# Fitting a minibinder to a MarR family regulator

A surface rich in leucine, isoleucine and aromatic rings, interspersed with charged side chains, poses a double problem. A binder must shield the greasy groups from water while leaving the polar ones either solvated or paired. Here that surface is a mostly helical site on a MarR family transcriptional regulator from Bacillaceae, and the binder is a 74-residue protein with three helices.

Target sequence: MKIELGITYPQYLVLLVLWEKEKISVKGLGEELYLDSGTLTPVLKRLEERGLIIRERSKEDERSVIITLTTEGNEFKEKVTLIPNAVFDKTGCNEEEIQSYNKSIRNLLNMLTSEQ

Starting binder: QRLRRIDEKIIEAAKELIYSFKDPIDRLYEENGGNYVEAFFHFFAALINYGNYSSKETIILFSAFKKVAELLEQ

Computed backbone of the complex, before any changes:
């Protein structure tokens, strides 16, 4: 069985923000993702071409571009939630290995944040 | 939660973690037709979803790995 999301990780990160906020400016999105607009524009263009987002100029500020999810963009998160079973089956990872990896990820996350 | 500035200690921890993924990523690489970046993304995304990380936590982790990859090119 072939695993495919059909998106890149920058596209995935954009969707993560939008699934939480539903609506955000391009500038706001860059702040959330630590990316500049030059990096974001091609990512957003690809997502729009796939019908997952809409880009519109703000009526309140013509220089601001607002990003919103389409219905398909909202529904895409179901595909992401199905990934773990397929991936772990293909890798042969058992429960103890999976939990060990997540413990290591949590440790890295703690180092990256102010939790000490 | 604001992203901490990445230092050498954190970079080394991130490298060691990525290395520990080698065997499962190699298996995904072979099953998925030989795209290592895509195999890494799928494996890491599976771990994140299994572990119930928030969107903020996920973004922090991916940002750190991106920074590590950039520093390795120097």
């Amino acid at each position: 069985m072939k695993i495919e999301l059909g998106i890149t990780y920058p596209q995935y990160l954009v969707l993560l923000v939008l699934w939480e906020k539903e609506k955000i400016s391009v500038k706001g999105l860059g702040e959330e993702l630590y990316l500049d607009s030059g990096t974001l524009t091609p990512v957003l263009k690809r997502l729009e071409e796939r019908g997952l987002i809409i880009r519109e100029r703000s009526k309140e500020d013509e220089r601001s571009v607002i990003i919103t999810l389409t219905t398909e963009g909202n529904e895409f998160k179901e595909k992401v939630t199905l990934i773990p079973n397929a991936v772990f089956d293909k890798t042969g990872c058992n429960e103890e290995e999976i939990q060990s990896y997540n413990k290591s990820i949590r440790n890295l996350l703690n180092m990256l944040t102010s939790e000490q | 939660q604001r992203l901490r500035r990445i230092d050498e200690k954190i970079i080394e921890a991130a490298k060691e973690l990525i290395y520990s993924f080698k065997d499962p990523i190699d298996r995904l690489y072979e099953e998925n037709g030989g795209n290592y970046v895509e195999a890494f993304f799928h494996f890491f995304a599976a771990l994140i979803n299994y572990g119930n990380y928030s969107s903020k936590e996920t973004i922090i982790l991916f940002s750190a790995f991106k920074k590590v990859a950039e520093l390795l090119e120097q």

All structures and binding outcomes here are computer predictions, based on a model's assessment of the interface rather than on measurement.

Every swap is made in the binder. Each mutant is compared with the baseline, the best design so far, and its swaps are carried forward only if it ranks better.

## R4K and N32E

How does the starting binder respond to R4K in its opening loop and N32E in helix 1?

Prediction: The mutant ranks about the same, so neither swap is kept. K4 loses the backbone hydrogen bond that R4 makes with target L112, while E32 gains hydrogen bonds to target K2 and I3. Loss and gain may cancel.

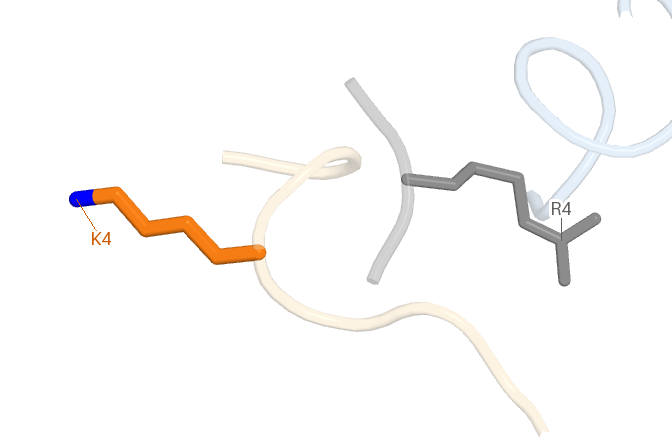
R4K with the old binder laid onto the new pose, old side chain gray and new orange; target residues, blue in other close-ups, are too distant to draw. The close-ups each come from a single predicted structure, whose polar contacts are dashed; the text counts only contacts that most of the models share.

## L3F and P24H

What follows from placing aromatic rings at loop position 3 and helix 1 position 24?

Prediction: This mutant outperforms the start in silico and becomes the baseline. F3 touches target Y34, as leucine does. H24 keeps proline's contacts with target T91, C93 and Y101 and adds a hydrogen bond to Y101. That bond, which proline's side chain cannot form, may help, although neither swap is tested alone.

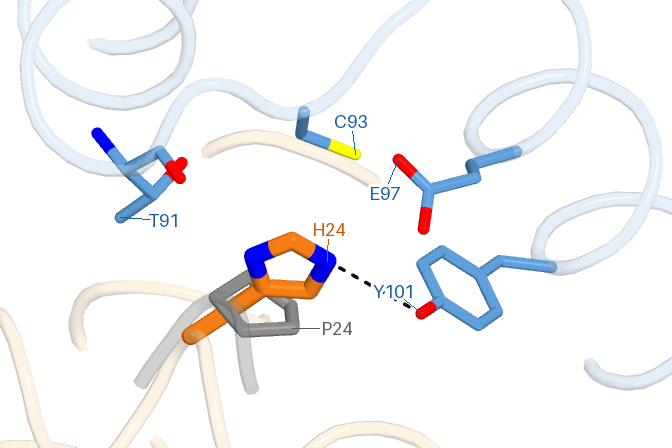
P24H beside target T91, C93, E97 and Y101.

## F41W, E57D and I60W

How do tryptophans in helices 2 and 3 fare alongside a shorter acid at 57?

Prediction: The mutant ranks worse. W41 still meets target Y9, and W60 trades contact with target L112 for T113 and a hydrogen bond to Y34. D57 loses the salt bridge to target R106, plausibly because aspartate has less reach.

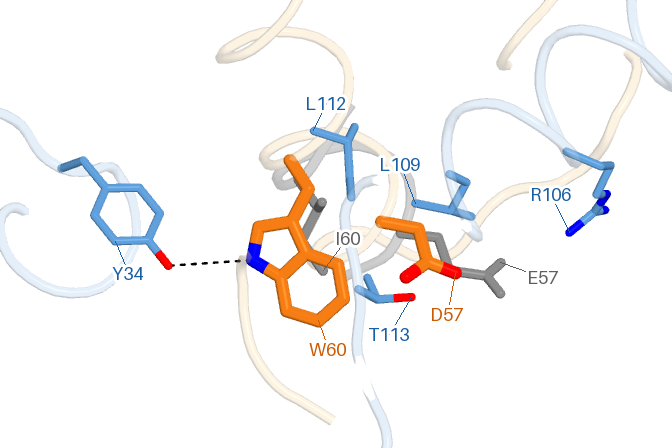
I60W and E57D with target Y34, R106, L109, L112 and T113.

## F3A, F41L and L47A

What happens when binder positions 3, 41 and 47 all shrink?

Prediction: A weaker binder is expected. A3 lets go of target Y34, while L41 stays against target Y9. In helix 2, L47 nestles among target F88, I98, Y101 and I105, whereas A47 offers only a backbone hydrogen bond to N102. Emptying that hydrophobic pocket is a likely cost.

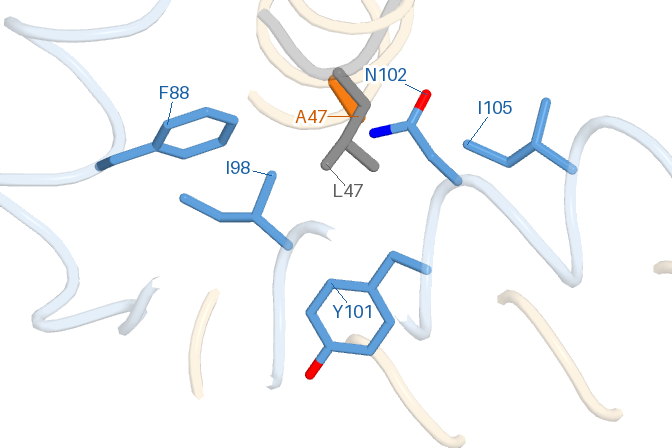
L47A among target F88, I98, Y101, N102 and I105.

## N52G and Y53V

What do glycine and valine do in the loop between helices 2 and 3?

Prediction: They are predicted to diminish binding. Position 52 only grazes the target in either form. Y53 hydrogen-bonds to target N102 and lies across I105, R106 and L109, but V53 merely brushes R106. Valine seems too small to cover this stretch of helix.

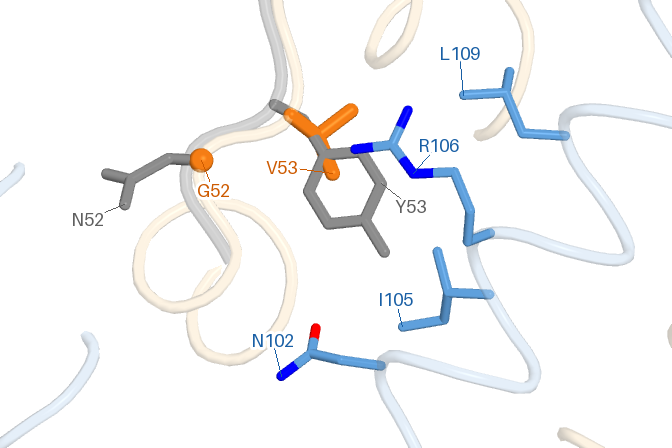
Y53V and N52G near target N102, I105, R106 and L109.

## R4L, K9R and R27K

Where does a mutant land with leucine at loop position 4 and lysine and arginine exchanged in helix 1?

Prediction: It ranks better, and all three swaps enter the baseline. L4 takes over from binder F3 against target Y34. R9 stays marginal, and K27 preserves the hydrogen bond to the backbone of target T91. Elsewhere, binder R2 gains a salt bridge to target E32, and binder N32 bonds to the backbone of target M1. A resettled opening loop may contribute, but no single swap can take the credit.

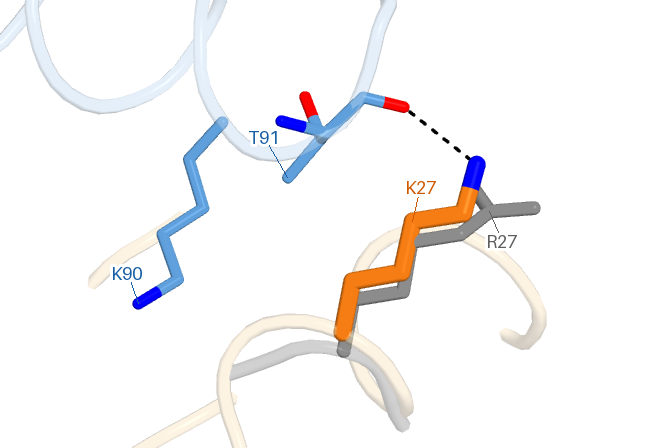
R27K beside target K90 and T91.

## L4A and L61V

What is the effect of trimming leucines in the opening loop and helix 3?

Prediction: The mutant underperforms by a wide margin in silico. Position 4 moves from target Y34 to L112, and the binder's links to target E32, I3 and M1 weaken or vanish. V61 retains leucine's partners, target I105 and L109. These changes do not clearly explain so large a drop.

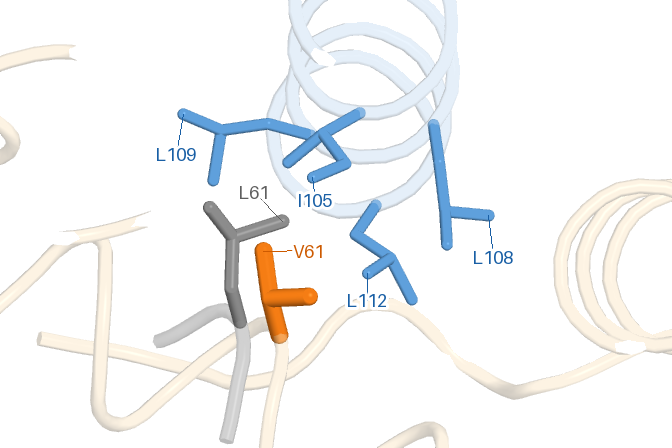
L61V facing target I105, L108, L109 and L112.

## F3Y and Y53H

How does the binder take to different aromatic rings at loop positions 3 and 53?

Prediction: Its rank is essentially unchanged, and the baseline stands. Position 3 remains at the fringe of target Y34. H53 gives up the hydrogen bonds to target N102 and only skims I105, R106 and L109. New contacts, including a backbone bond from binder L47 to target N102, may compensate.

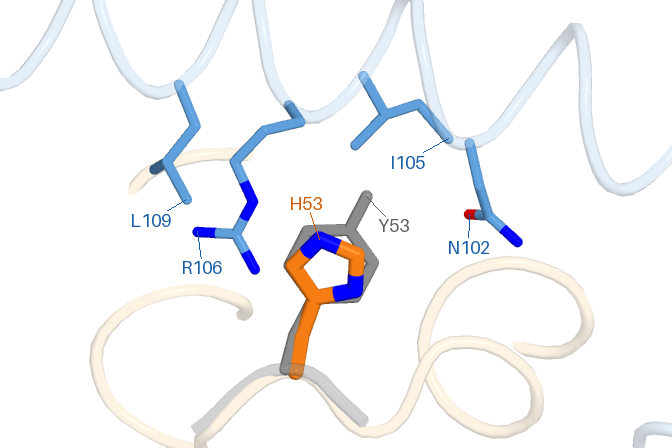
Y53H against target N102, I105, R106 and L109.

## S20W, V37Y and N49W

What comes of adding large aromatics to helices 1 and 2?

Prediction: This mutant is expected to be a far weaker binder. W20 touches target C93 and Y101 but loses a backbone hydrogen bond to Y101, and Y37 leaves target Y9. W49 reaches target V80 while forfeiting asparagine's hydrogen bond to Y12. The rings may be too bulky for these positions.

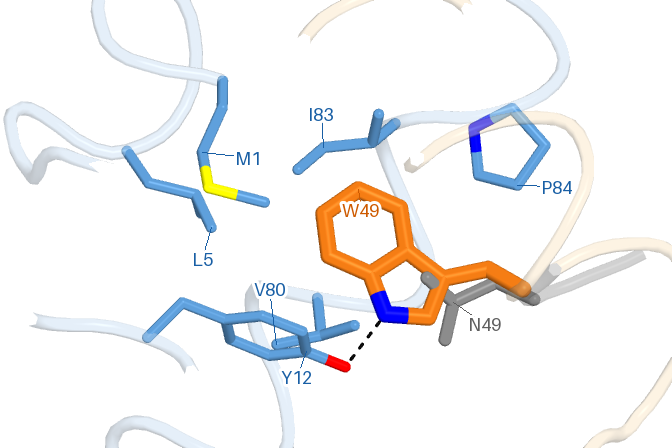
N49W amid target M1, L5, Y12, V80, I83 and P84.

## L4P and F41M

How do a rigid proline at 4 and a flexible methionine at 41 compare with the baseline?

Prediction: The mutant comes out about level and is not adopted. P4 rests on target L112 instead of Y34, which binder F3 picks up again. M41 holds the contact with target Y9, suggesting that this contact does not require a ring.

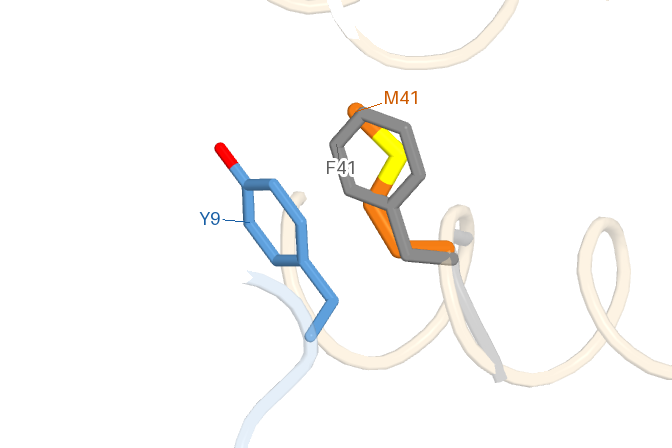
F41M next to target Y9.

## R2Y, H24R and A46V

What results from tyrosine at loop position 2, arginine at 24 and valine at 46 in helix 2?

Prediction: Predicted binding falls sharply. Y2 abandons target E31, E32 and Y34, although R24 gains a salt bridge to target E97 and bonds to the backbone of T91 and G92. V46 keeps target V87 and F88 but shifts from I83 to P84. Its branched side chain may crowd a snug spot, though the cause is not isolated.

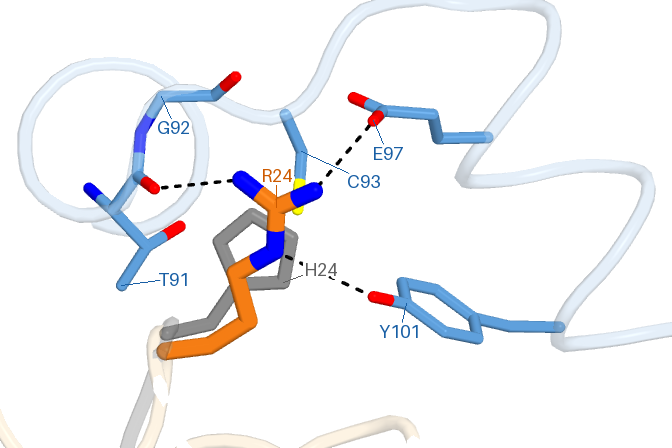
H24R with target T91, G92, C93, E97 and Y101.

## R2K, F21M and I59T

How does a mutant rank with lysine at 2, methionine in helix 1 and threonine in helix 3?

Prediction: It ranks below the baseline. K2 makes no lasting contact, while M21 still meets target Y101. I59 spans target L33 and Y34, but the smaller, more polar T59 reaches only L33, probably leaving that greasy patch less well covered.

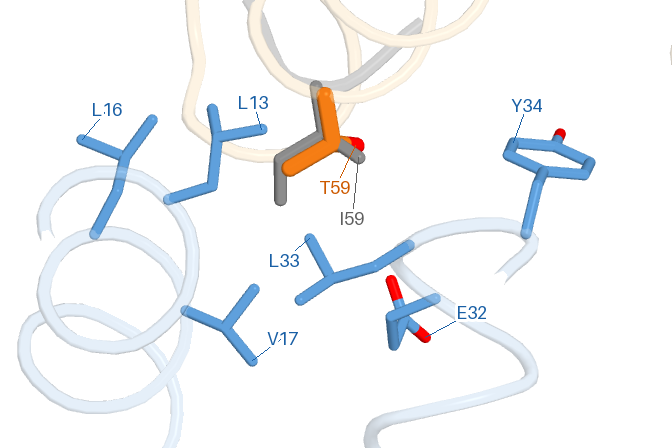
I59T near target L13, L16, V17, E32, L33 and Y34.

## L47I and I59R

What if position 47 takes leucine's isomer and position 59 takes a positive charge?

Prediction: The pair underperforms in silico. I47 touches the same target residues as leucine. R59 loses target Y34 but reaches V17 and forms salt bridges with E20 and E32. Those bridges may not repay the cost of taking charges out of water, or isoleucine's branching may fit less well.

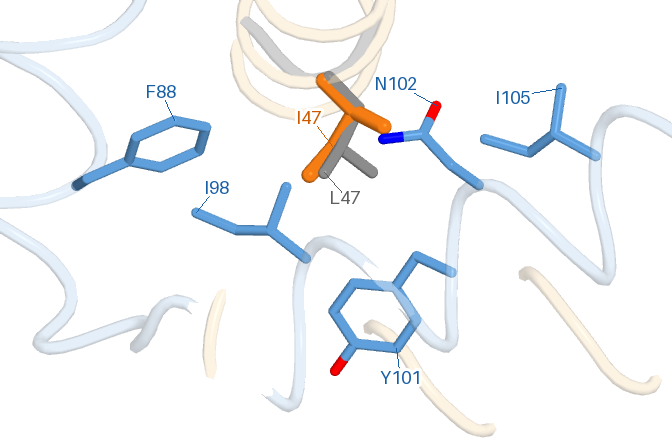
L47I among target F88, I98, Y101, N102 and I105.

## Y53D and F65W

How do an acid at loop position 53 and a larger ring in helix 3 affect the design?

Prediction: The mutant ranks far worse. D53 forms a salt bridge with target R106 but surrenders tyrosine's contacts with N102, I105 and L109. W65 loses phenylalanine's hold on target L108. Both swaps strip nonpolar cover from the same target helix, so either could be responsible.

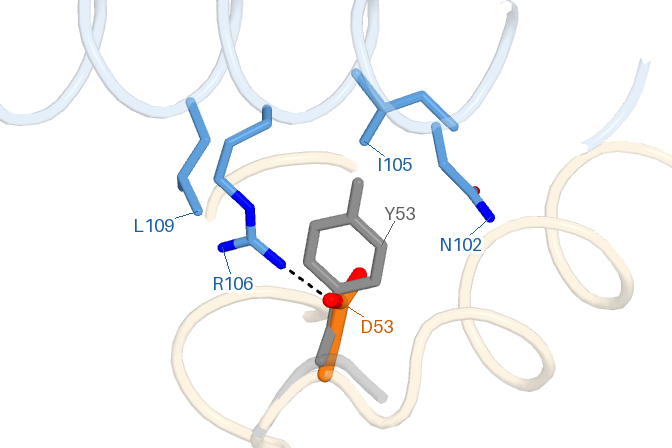
Y53D facing target N102, I105, R106 and L109.

## R2I and Y53V

What do branched aliphatic side chains bring to loop positions 2 and 53?

Prediction: They are expected to make a weaker binder. I2 loses the salt bridge to target E32, and V53 again has only a glancing contact with target R106. Since earlier mutants shed that bridge without penalty, the missing ring is the likelier cause.

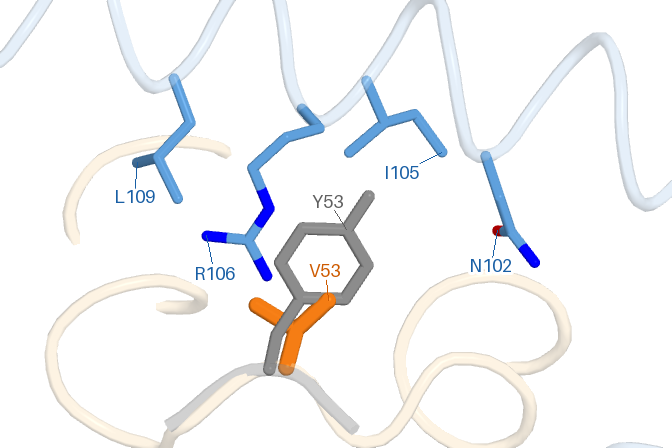
Y53V beside target N102, I105, R106 and L109.

## L47V and I59T

How does the design respond to shorter side chains at 47 and 59?

Prediction: These swaps are predicted to diminish binding. V47 keeps target F88, Y101 and I105 but falls short of I98, and T59 again misses target Y34. Both changes suggest thinner hydrophobic packing.

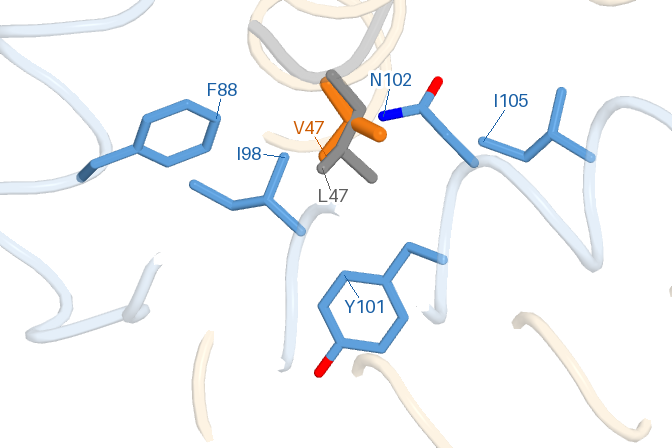
L47V with target F88, I98, Y101, N102 and I105.

## K27T, A46N and S63M

What happens with one swap in each helix, at 27, 46 and 63?

Prediction: The mutant underperforms the baseline in silico. T27 and M63 lose hydrogen bonds to the target backbone at T91 and L33, respectively, although both remain in contact nearby. N46 loses target I83 and sets a polar amide against V87 and F88, probably a poor match.

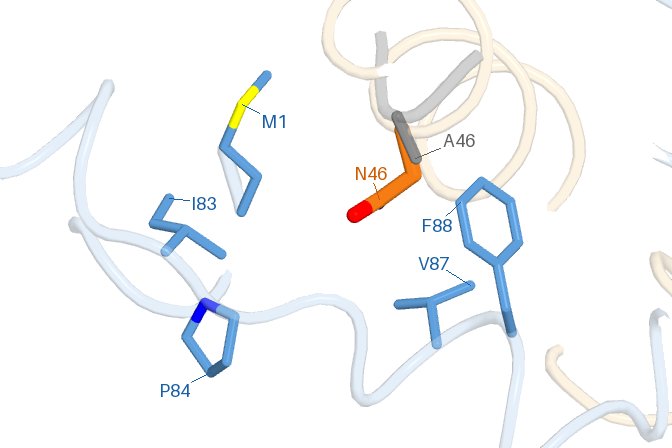
A46N amid target M1, I83, P84, V87 and F88.

## R2K and R9M

What follows when the arginines at binder positions 2 and 9 become lysine and methionine?

Prediction: Expected binding holds steady, and the baseline stays. K2 lies against target E31 and Y34 without the salt bridge to E32, while M9 settles onto target M111. Neither arginine appears essential.

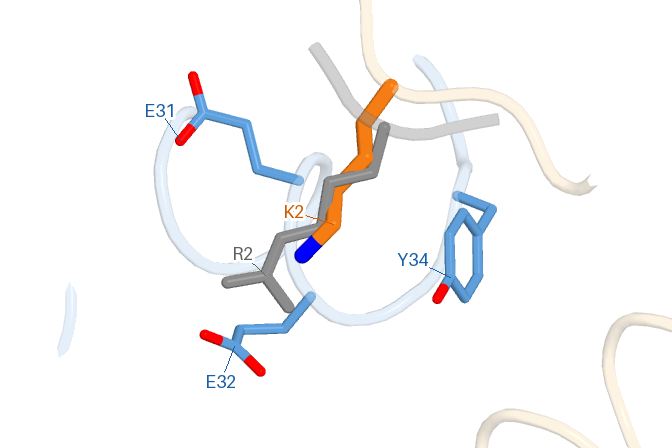
R2K near target E31, E32 and Y34.

## A14Y and E57L

How do tyrosine at 14 in helix 1 and leucine at 57 in helix 3 fare together?

Prediction: This mutant ranks worse. Y14 makes firmer contact with target L108, but nearby binder L17 loses target S104 and I105. L57 keeps target L109 yet cannot pair with R106. As with E57D, the missing salt bridge is a plausible contributor.

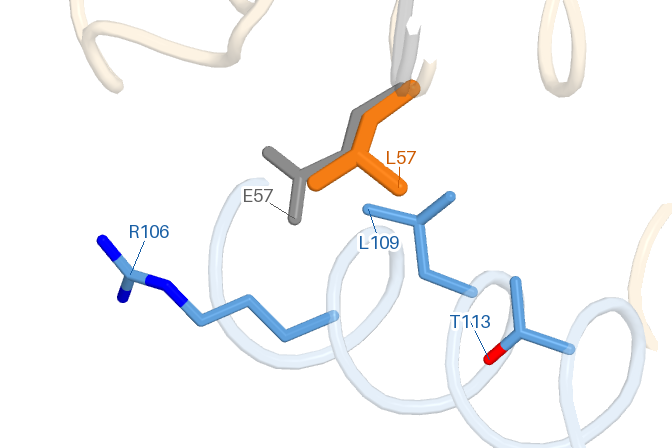
E57L beside target R106, L109 and T113.

## The resulting design

The best design is the baseline carrying L3F, R4L, K9R, P24H and R27K. It ranks far better than the start, and its interface is modelled with confidence.

Final binder: QRFLRIDERIIEAAKELIYSFKDHIDKLYEENGGNYVEAFFHFFAALINYGNYSSKETIILFSAFKKVAELLEQ

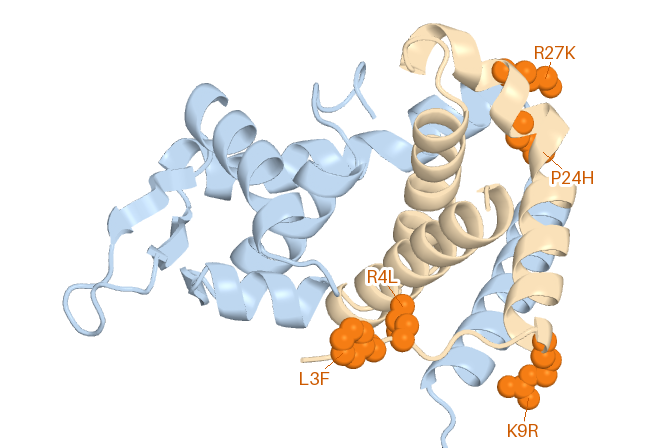
The whole final complex, with the target pale blue, the binder pale orange and side chains that differ from the start as orange spheres.

## What this target wants from a binder

Because every mutant combines swaps, the preferences of single positions are inferences. The predictions favor a closely fitted hydrophobic center: leucine at binder position 47 for target F88, I98, Y101 and I105, a small alanine at 46 against target V87 and F88, and isoleucine at 59 across target L33 and Y34. Binder L61 and F65 also appear worth keeping against the target's last helix.

Around that center, they favor a ring at binder position 53, where tyrosine makes the fuller contact and histidine is tolerated, and glutamate at 57 to reach target R106. Binder H24, hydrogen-bonded to target E97 and Y101, and binder L4, against target Y34, both arrive with predicted gains. Still, the opening loop accepts some variety, and binder positions 9 and 41 tolerate methionine.

The predictions disfavor shrinking or reshaping binder L47, enlarging A46, making 59 polar, putting valine or aspartate at 53, and loading 20, 37 and 49 with large rings together. New salt bridges do not rescue the mutants with R24, R59 or D53, so polar contacts seem best added where the existing hydrophobic fit stays intact.